A binder for this site has a mixed chemical problem to solve. The target, a PepSY domain-containing protein from unclassified Nitrososphaerota, presents a helix, a strand and nearby loops on which hydrophobic side chains sit among acidic, basic and neutral polar ones. Covering such a surface means displacing water from groups with very different needs.

The target sequence is: MQVPATVYHMQIGKSKAIAIALRFFEQQNSDVSLKDAIMKNNVWIVTISIGMMNPKTRQVRIDANSGEFLTMPNY

The starting binder, a nanobody of 125 residues, is: QVQLQESGGGLVQAGGSLRLSCAASGRTSKLLRMGWFRQAPGKEREFVATIAIVLGDTYYTDSVKGRFTISRDNAKNTVYLQMNSLKPDDTAVYYCAAALRLTRGYALPSAYNYWGQGTQVTVSS

Predicted complex (target, then binder):
Amino acid sequence: MQVPATVYHMQIGKSKAIAIALRFFEQQNSDVSLKDAIMKNNVWIVTISIGMMNPKTRQVRIDANSGEFLTMPNY
Amino acid sequence: QVQLQESGGGLVQAGGSLRLSCAASGRTSKLLRMGWFRQAPGKEREFVATIAIVLGDTYYTDSVKGRFTISRDNAKNTVYLQMNSLKPDDTAVYYCAAALRLTRGYALPSAYNYWGQGTQVTVSS
Repeated sequence: MQVPATVYHMQIGKSKAIAIALRFFEQQNSDVSLKDAIMKNNVWIVTISIGMMNPKTRQVRIDANSGEFLTMPNY
Repeated sequence: QVQLQESGGGLVQAGGSLRLSCAASGRTSKLLRMGWFRQAPGKEREFVATIAIVLGDTYYTDSVKGRFTISRDNAKNTVYLQMNSLKPDDTAVYYCAAALRLTRGYALPSAYNYWGQGTQVTVSS
């Protein structure tokens, strides 16, 4: 059975992009929070704060079609 | 900035079931965790269950594992606690809590930024 001709290529949504970013950072950090998530030109730009006492900001770029990181995230 | 409203509490016989709901409203876009705590008379508020609402990971205190299930409605900012095989020891005021951070200390009340008013669950023998 072939895939129907009307199957659309769906981009990952905001929640999925946030999940990809959070999953990456929470494995390496004991305290993470979401600062922002926006999409521009088919790229999710997700901004994460890590740490409580001296928080640092990390930003990742995620391809909206594949879900892959376009730049290597800082730990 | 975030308001939490619990519902679904009540009186039930031992062995029975209840489903608690917690609806979050306000500025909910940065919430990362929601959970349930409970407080029996004369006792400290204790952790029951929590869910990382974006990630989906769940955690439970040992005394409720296998009996309680925390879940999230994907279409709403609502979290549920399905409580099965209820025991008199489960009698408490159940509080919904929400957090802006994912932290290893998810069982501590201090990990949560917002709290509901609580809903009474009473389990009779």

Numbering runs sequentially along each chain and follows no antibody scheme. All structures and outcomes here are computed predictions, and none is measured. Each mutant is made from, and compared with, the current lead, meaning the best design so far.

At the start, all three binding loops of the nanobody reach the target. In CDR1, K30 hydrogen-bonds to the backbone of target K35, and L32 rests on target L22, S33 and L34. In CDR2, V54, L55 and D57 meet the helix. In CDR3, R101, L102 and R104 engage the stretch from target S30 to S33.

## Mutant 1: D57T

Is the nanobody predicted to be a worse binder after D57T?

Result: Yes, it is predicted to bind far worse, and the starting design remains the lead. Binder D57 forms a salt bridge with R23 on the target helix. Threonine can hydrogen-bond but has no negative charge, and the mutant finds no reliable placement on the target. Losing the ion pair is a likely cause.

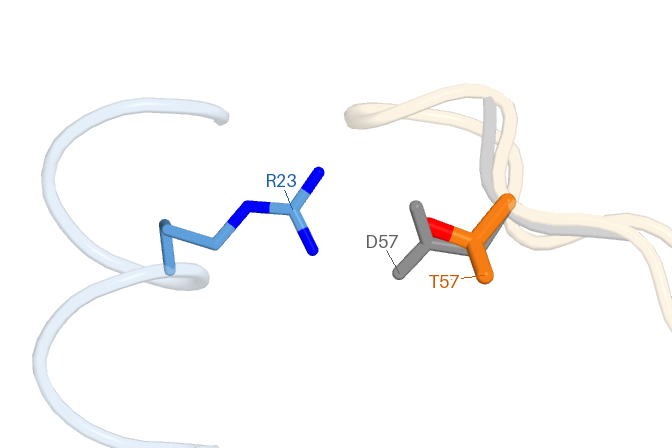
D57T beside target R23, with the old side chain gray, the new one orange and the target's residues blue. Only one of the repeated predictions is pictured each time, with dashes for its possible hydrogen bonds; a bond that most other predictions lack is treated as absent in the text.

## Mutant 2: R33Y, V54Y, L55V

Tighter or looser predicted binding after R33Y, V54Y and L55V?

Result: Tighter, by prediction, and all three mutations pass into a new lead. Binder V54 lies against target I18, A19 and L22; the larger tyrosine keeps these and also reaches S15 and the strand residue L34. Shortening binder L55 to valine gives up target A19 and L22 but retains the packing and backbone hydrogen bond with R23. Binder position 33, in CDR1, has no consistent target contact before or after.

Elsewhere, binder L102 gains target E26, binder L32 loses target L34, and binder R101 loses its packing against target D31 and its hydrogen bond to S33. The broad ring of Y54 plausibly covers the hydrophobic surface better, but the three mutations' contributions cannot be separated here.

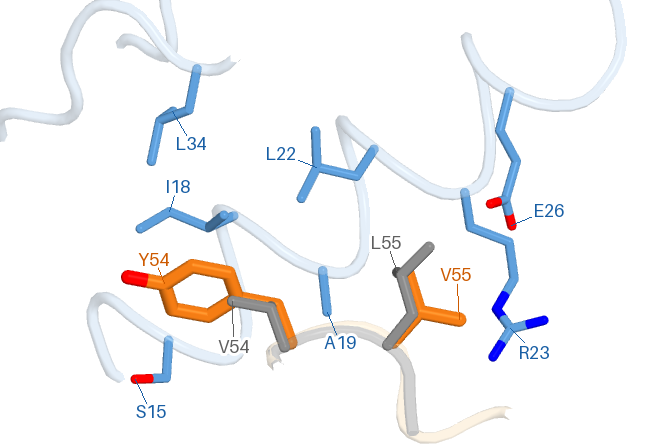
V54Y and L55V with target S15, I18, A19, L22, R23, E26 and L34.

## Mutant 3: V55L

How would V55L change the binder's modelled engagement with the target?

Result: It greatly strengthens predicted engagement, and this mutant becomes the current lead, keeping R33Y and V54Y. Binder V55 touches only target R23. The restored leucine lies across target A19, L22 and R23, although the backbone hydrogen bond to R23 is no longer seen. Its longer reach probably buries more of the helix's nonpolar face, which suggests that the previous mutant improved despite its valine.

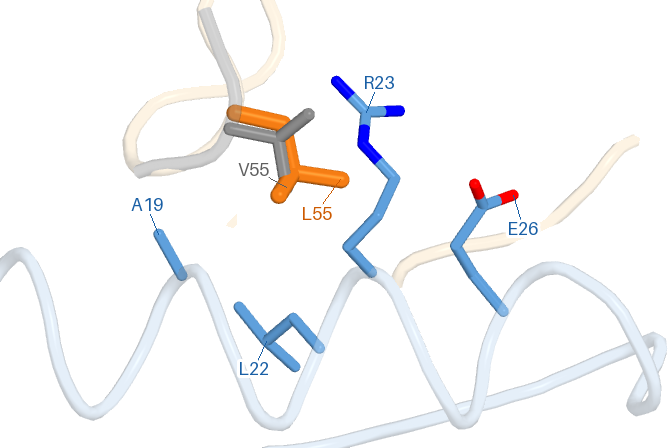
V55L with target A19, L22, R23 and E26.

## Mutant 4: D57S

Is the D57S mutant expected to bind worse than the current lead?

Result: Yes, far worse in the prediction, so D57 stays. Serine is small and polar but cannot replace the salt bridge to target R23, and no dependable complex emerges. As with threonine, a hydroxyl seems a poor substitute for the carboxylate.

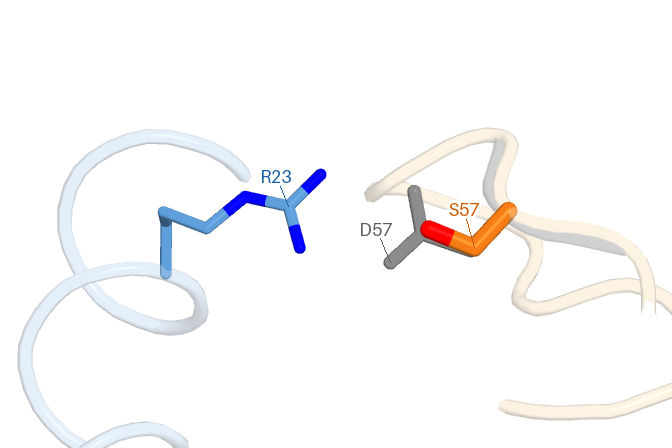
D57S next to target R23.

## Mutant 5: S29Y, L55Y, D57W

Is binding predicted to tighten or loosen after S29Y, L55Y and D57W?

Result: It is predicted to loosen sharply, and the lead stands. Binder S29 in CDR1 only grazes target L34, whereas binder L55 fits against the helix and D57 pairs with target R23. With three aromatic replacements, the nanobody has no settled position. Crowding and the lost charge are both possible causes.

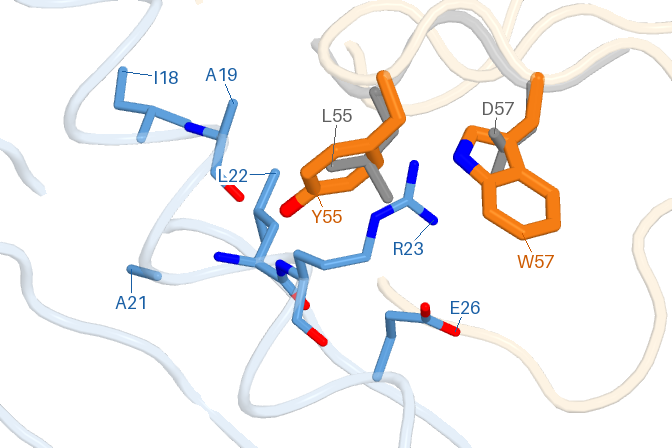
L55Y and D57W with target I18, A19, A21, L22, R23 and E26.

## Mutant 6: Y54K, R101E, T103L

How would Y54K, R101E and T103L affect modelled engagement?

Result: They severely weaken predicted engagement and are dropped. Lysine brings a charge to the largely hydrophobic patch under binder Y54. Glutamate reverses the charge of binder R101, whose salt-bridge partner is the acidic target D31. Binder T103 only brushes target S30 and D31. Either charge change could explain why no credible binding arrangement remains.

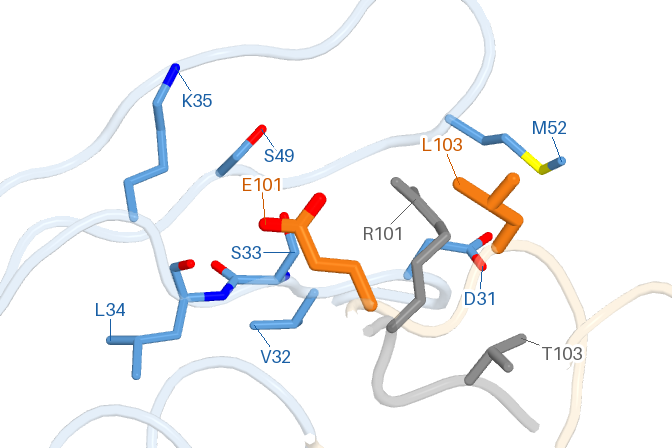
R101E and T103L with target D31, V32, S33, L34, K35, S49 and M52.

## Mutant 7: L55N

Does L55N make a worse predicted binder than the current lead?

Result: Yes, predicted binding is much worse, and leucine is kept. Asparagine is close to leucine in size, but its amide is costly to bury against target A19, L22 and the hydrocarbon stem of R23. The docking becomes uncertain, suggesting that this position needs a nonpolar surface.

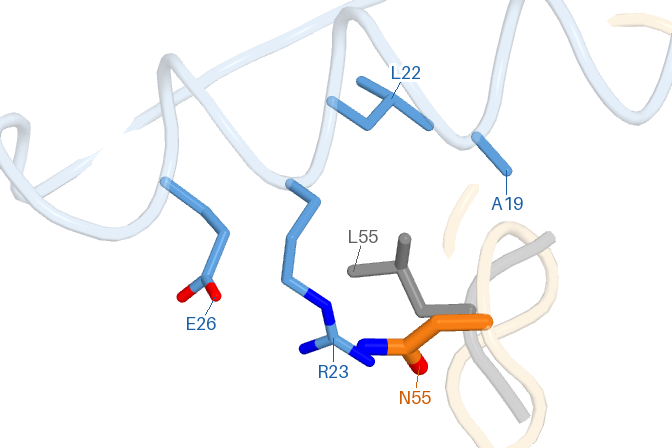
L55N beside target A19, L22, R23 and E26.

## Mutant 8: Y54G, L100Y, L102E

Tighter or looser modelled binding with Y54G, L100Y and L102E?

Result: Much looser, as modelled, so none is retained. Glycine removes the whole ring at binder position 54. Binder L102 rests on target E26 and shares a backbone hydrogen bond with V32, so glutamate there could set two acids side by side. Binder L100 has only glancing contact with target V32 and S33. The mutant has no trustworthy placement, and the blame cannot be divided.

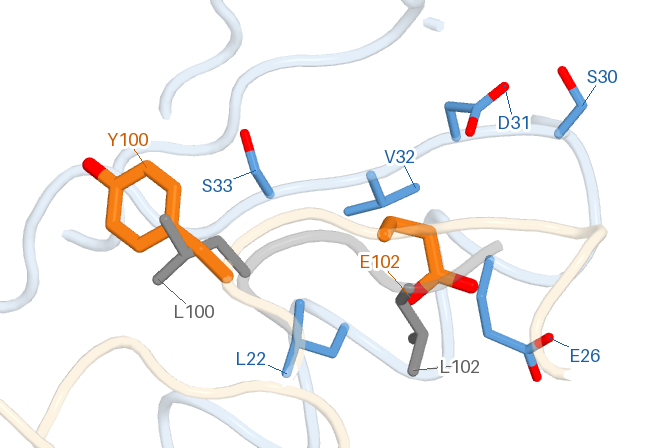
L102E and L100Y with target L22, E26, S30, D31, V32 and S33.

## Mutant 9: S29L, L32F, D57E

What would S29L, L32F and D57E do to predicted engagement?

Result: They weaken it greatly in the model, and the lead is unchanged. Binder S29 is peripheral, while L32 sits against target L22 and S33, where phenylalanine may be too bulky. D57E keeps the charge that pairs with target R23 but moves it one carbon farther out. No clear complex forms, so these steric explanations remain guesses.

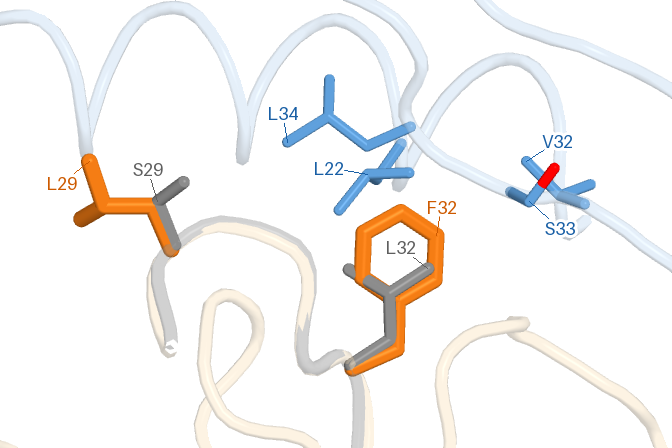
L32F and S29L with target L22, V32, S33 and L34.

## Mutant 10: T28I, K30S, Y54I

Is the nanobody expected to bind worse after T28I, K30S and Y54I?

Result: Yes, it is expected to bind far worse, and the mutations are discarded. Binder T28 has no lasting target contact, but K30 lies against target K35 and hydrogen-bonds to its backbone, which serine may be too short to do. Isoleucine at binder position 54 offers less surface than tyrosine. Either loss could contribute to the mutant's uncertain placement.

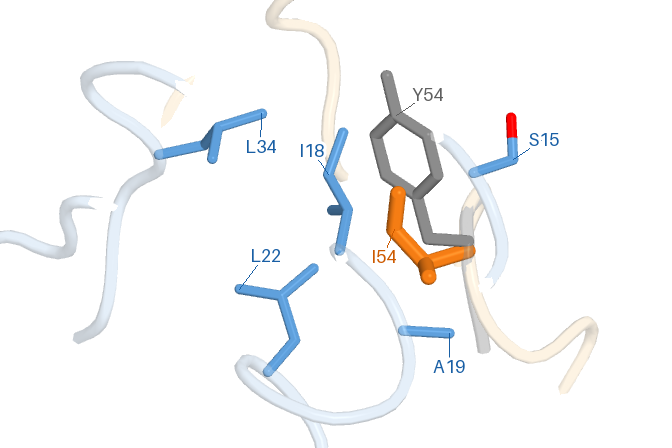
Y54I with target S15, I18, A19, L22 and L34.

## Mutant 11: Y54I, L55I, R101L

Do Y54I, L55I and R101L tighten or loosen computed binding?

Result: Computed binding is far looser, so the lead holds. The isoleucines keep binder positions 54 and 55 hydrophobic, but they branch near the backbone and may fit the helix differently. R101L removes the charge that pairs with target D31. The model gives no firm structure with which to tell these effects apart.

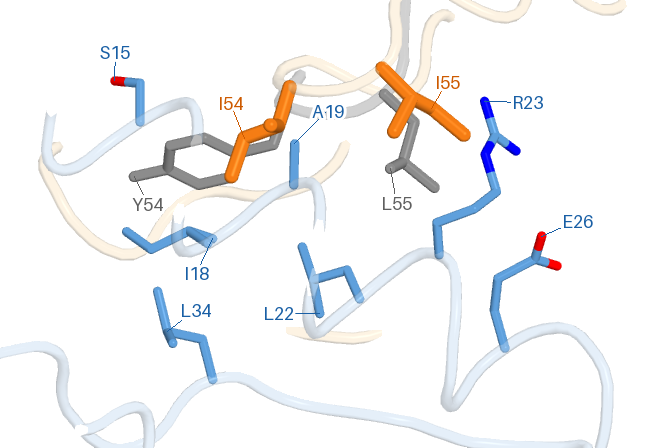
Y54I and L55I with target S15, I18, A19, L22, R23, E26 and L34.

## Mutant 12: L32H, L55V, L102V

How would L32H, L55V and L102V alter modelled engagement?

Result: Predicted engagement weakens drastically, and all three leucines stay. Histidine adds polarity where binder L32 meets target L22 and S33, while the valines shorten side chains that reach target A19, L22, R23 and E26. No convincing docking remains. Valine at 55 is already known to fare worse than leucine, but it still docks in mutant 2, so the other changes probably add to the damage.

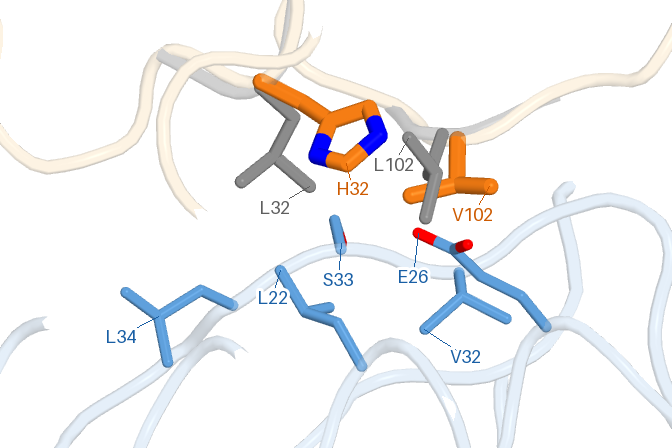
L102V and L32H with target L22, E26, V32, S33 and L34.

## Mutant 13: Y54F

Is Y54F predicted to leave the binder worse than the current lead?

Result: Yes, it is predicted to bind far worse, and tyrosine stays. Phenylalanine keeps the ring of binder Y54, the residue covering target S15, I18, A19, L22 and L34, and lacks only its hydroxyl. Even so, the binding arrangement becomes unreliable. The contacts do not explain this: no hydrogen bond is seen for that hydroxyl, and the starting design docks with valine here.

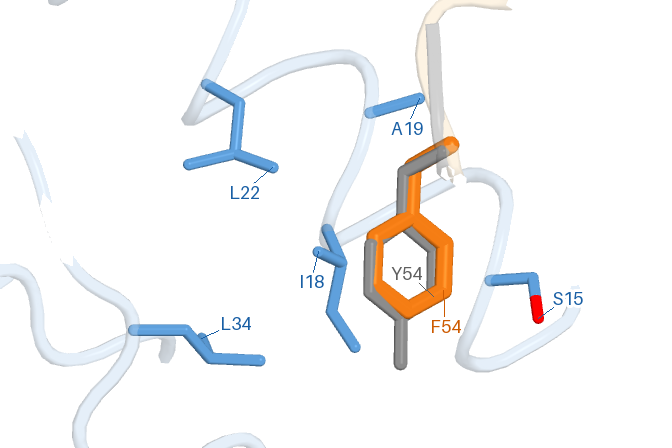
Y54F among target S15, I18, A19, L22 and L34.

## Mutant 14: L55A

Tighter or looser predicted binding after L55A?

Result: Far looser, by prediction, and the mutation is dropped. Alanine is nonpolar, but its single methyl group probably cannot span target A19, L22 and R23, and the mutant finds no definite position. Together with valine and asparagine, it suggests that binder position 55 needs both reach and hydrophobicity.

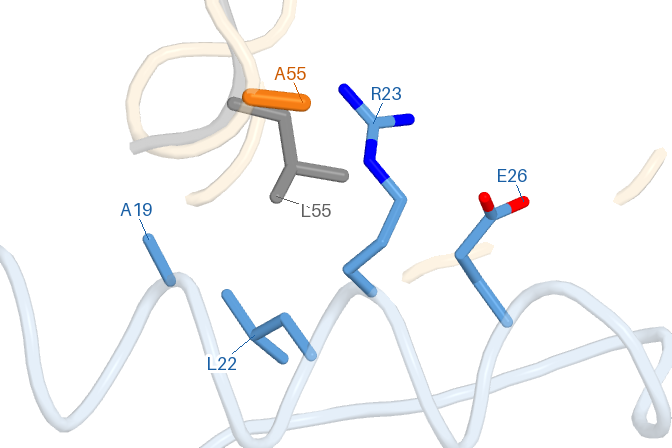
L55A next to target A19, L22, R23 and E26.

## Mutant 15: R101Y

How would R101Y change computed engagement with the target?

Result: It greatly weakens computed engagement, so arginine remains. Binder R101 lies against target D31 and M52, forms a salt bridge with D31 and hydrogen-bonds to the backbone of G51. Tyrosine offers bulk and a hydroxyl but no positive charge. The absence of a well-defined complex suggests that these cannot stand in for the guanidinium group.

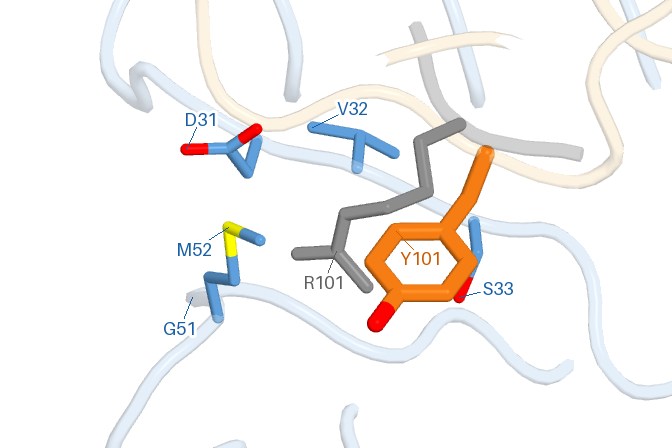
R101Y with target D31, V32, S33, G51 and M52.

## Mutant 16: Y54W

Does the model make Y54W a worse binder than the current lead?

Result: Yes, modelled binding is much worse, and the lead keeps Y54. Tryptophan's double ring may not fit where tyrosine lies between the target helix and L34, though the mutant's placement is too uncertain to show a clash. As with phenylalanine, being aromatic appears insufficient.

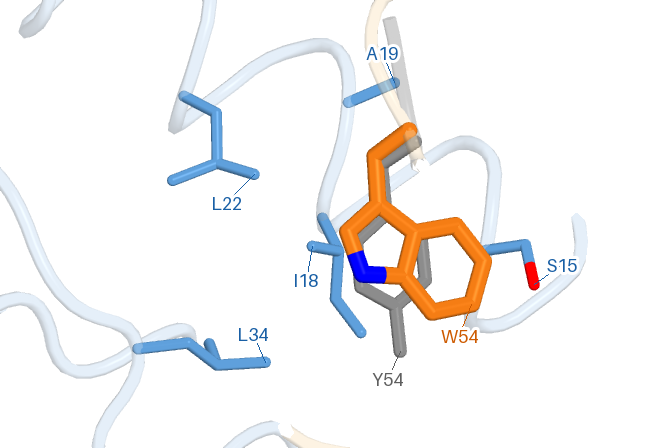
Y54W beside target S15, I18, A19, L22 and L34.

## Mutant 17: R101L

Is tighter or looser binding expected after R101L?

Result: Much looser binding is expected, and R101 stays. Leucine might still touch target M52, but it can neither pair with D31 nor donate a side-chain hydrogen bond to G51, a likely reason that no secure docking appears. This mutation, also present in mutant 11, is thus enough for a large predicted loss by itself.

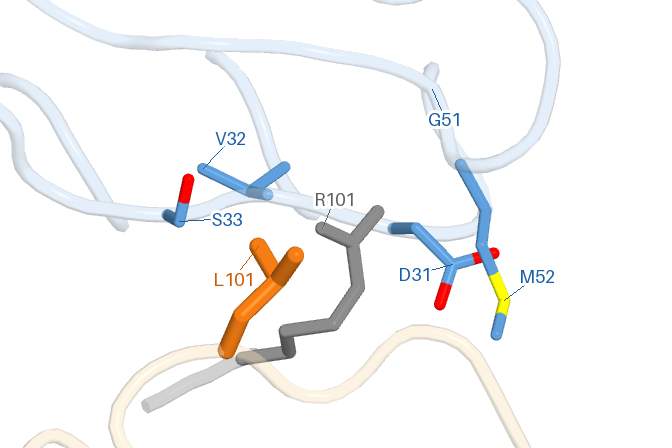
R101L beside target D31, V32, S33, G51 and M52.

## Mutant 18: L102Y, T103F, R104T

What would L102Y, T103F and R104T do to modelled engagement?

Result: They greatly weaken predicted engagement and are not kept. Binder Y102 preserves the backbone hydrogen bond with target V32 but leans on target L22, where leucine leans on E26. Binder F103, like threonine, merely skims target S30 and D31. Binder T104 keeps a faint contact with target S30 and loses arginine's light touch on E26 and Q27. Weaker contact around target E26 may matter, but such modest shifts do not clearly explain so large a drop.

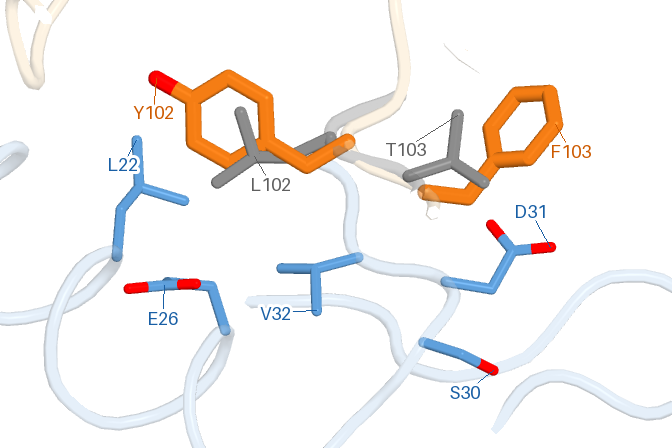
L102Y and T103F with target L22, E26, S30, D31 and V32.

## Mutant 19: Y54F, L55N, D57N

Is predicted binding worse after Y54F, L55N and D57N?

Result: Yes, far worse as predicted, and the lead stands. Y54F and L55N each do heavy damage alone where CDR2 meets the helix. D57N also neutralizes the partner of target R23, although its own share is unknown. Together they leave the nanobody without a reliable position.

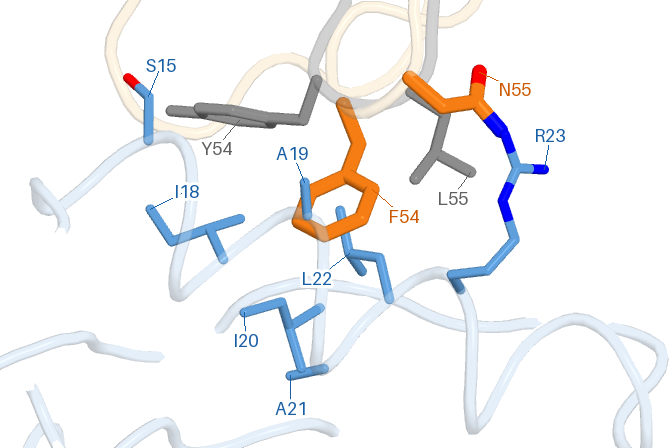
Y54F and L55N with target S15, I18, A19, I20, A21, L22 and R23.

## Which design comes out best?

Mutant 3 does. It differs from the start by R33Y and V54Y, has a confidently modelled interface and is predicted to bind far better.

Its sequence is: QVQLQESGGGLVQAGGSLRLSCAASGRTSKLLYMGWFRQAPGKEREFVATIAIYLGDTYYTDSVKGRFTISRDNAKNTVYLQMNSLKPDDTAVYYCAAALRLTRGYALPSAYNYWGQGTQVTVSS

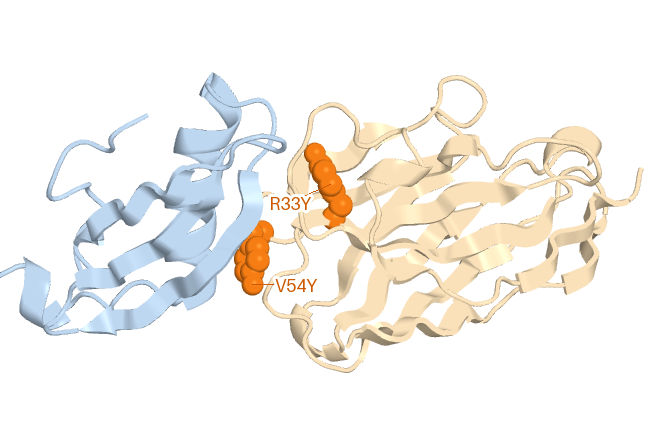
The whole final complex, with the target pale blue, the binder pale orange and the side chains that differ from the start as orange spheres.

## What does this target want from a binder?

The predictions favor closely fitted cover for the helix, supported by complementary charges. Tyrosine at binder position 54 spans target S15, I18, A19, L22 and L34, and leucine at 55 covers target A19, L22 and R23. Aspartate at binder position 57 pairs with target R23, while arginine at 101 pairs with target D31 and reaches G51 and M52. Single mutations support all four choices.

The favored design also holds the target strand through binder K30, L32 and the backbone of L102. These positions change only in combinations, so their individual needs are less certain, as is any benefit from binder Y33.

The predictions argue against removing either salt-bridge charge, shortening binder L55 or making it polar, and exchanging Y54 for phenylalanine or tryptophan. At this site, even a chemically similar replacement can carry a large predicted cost.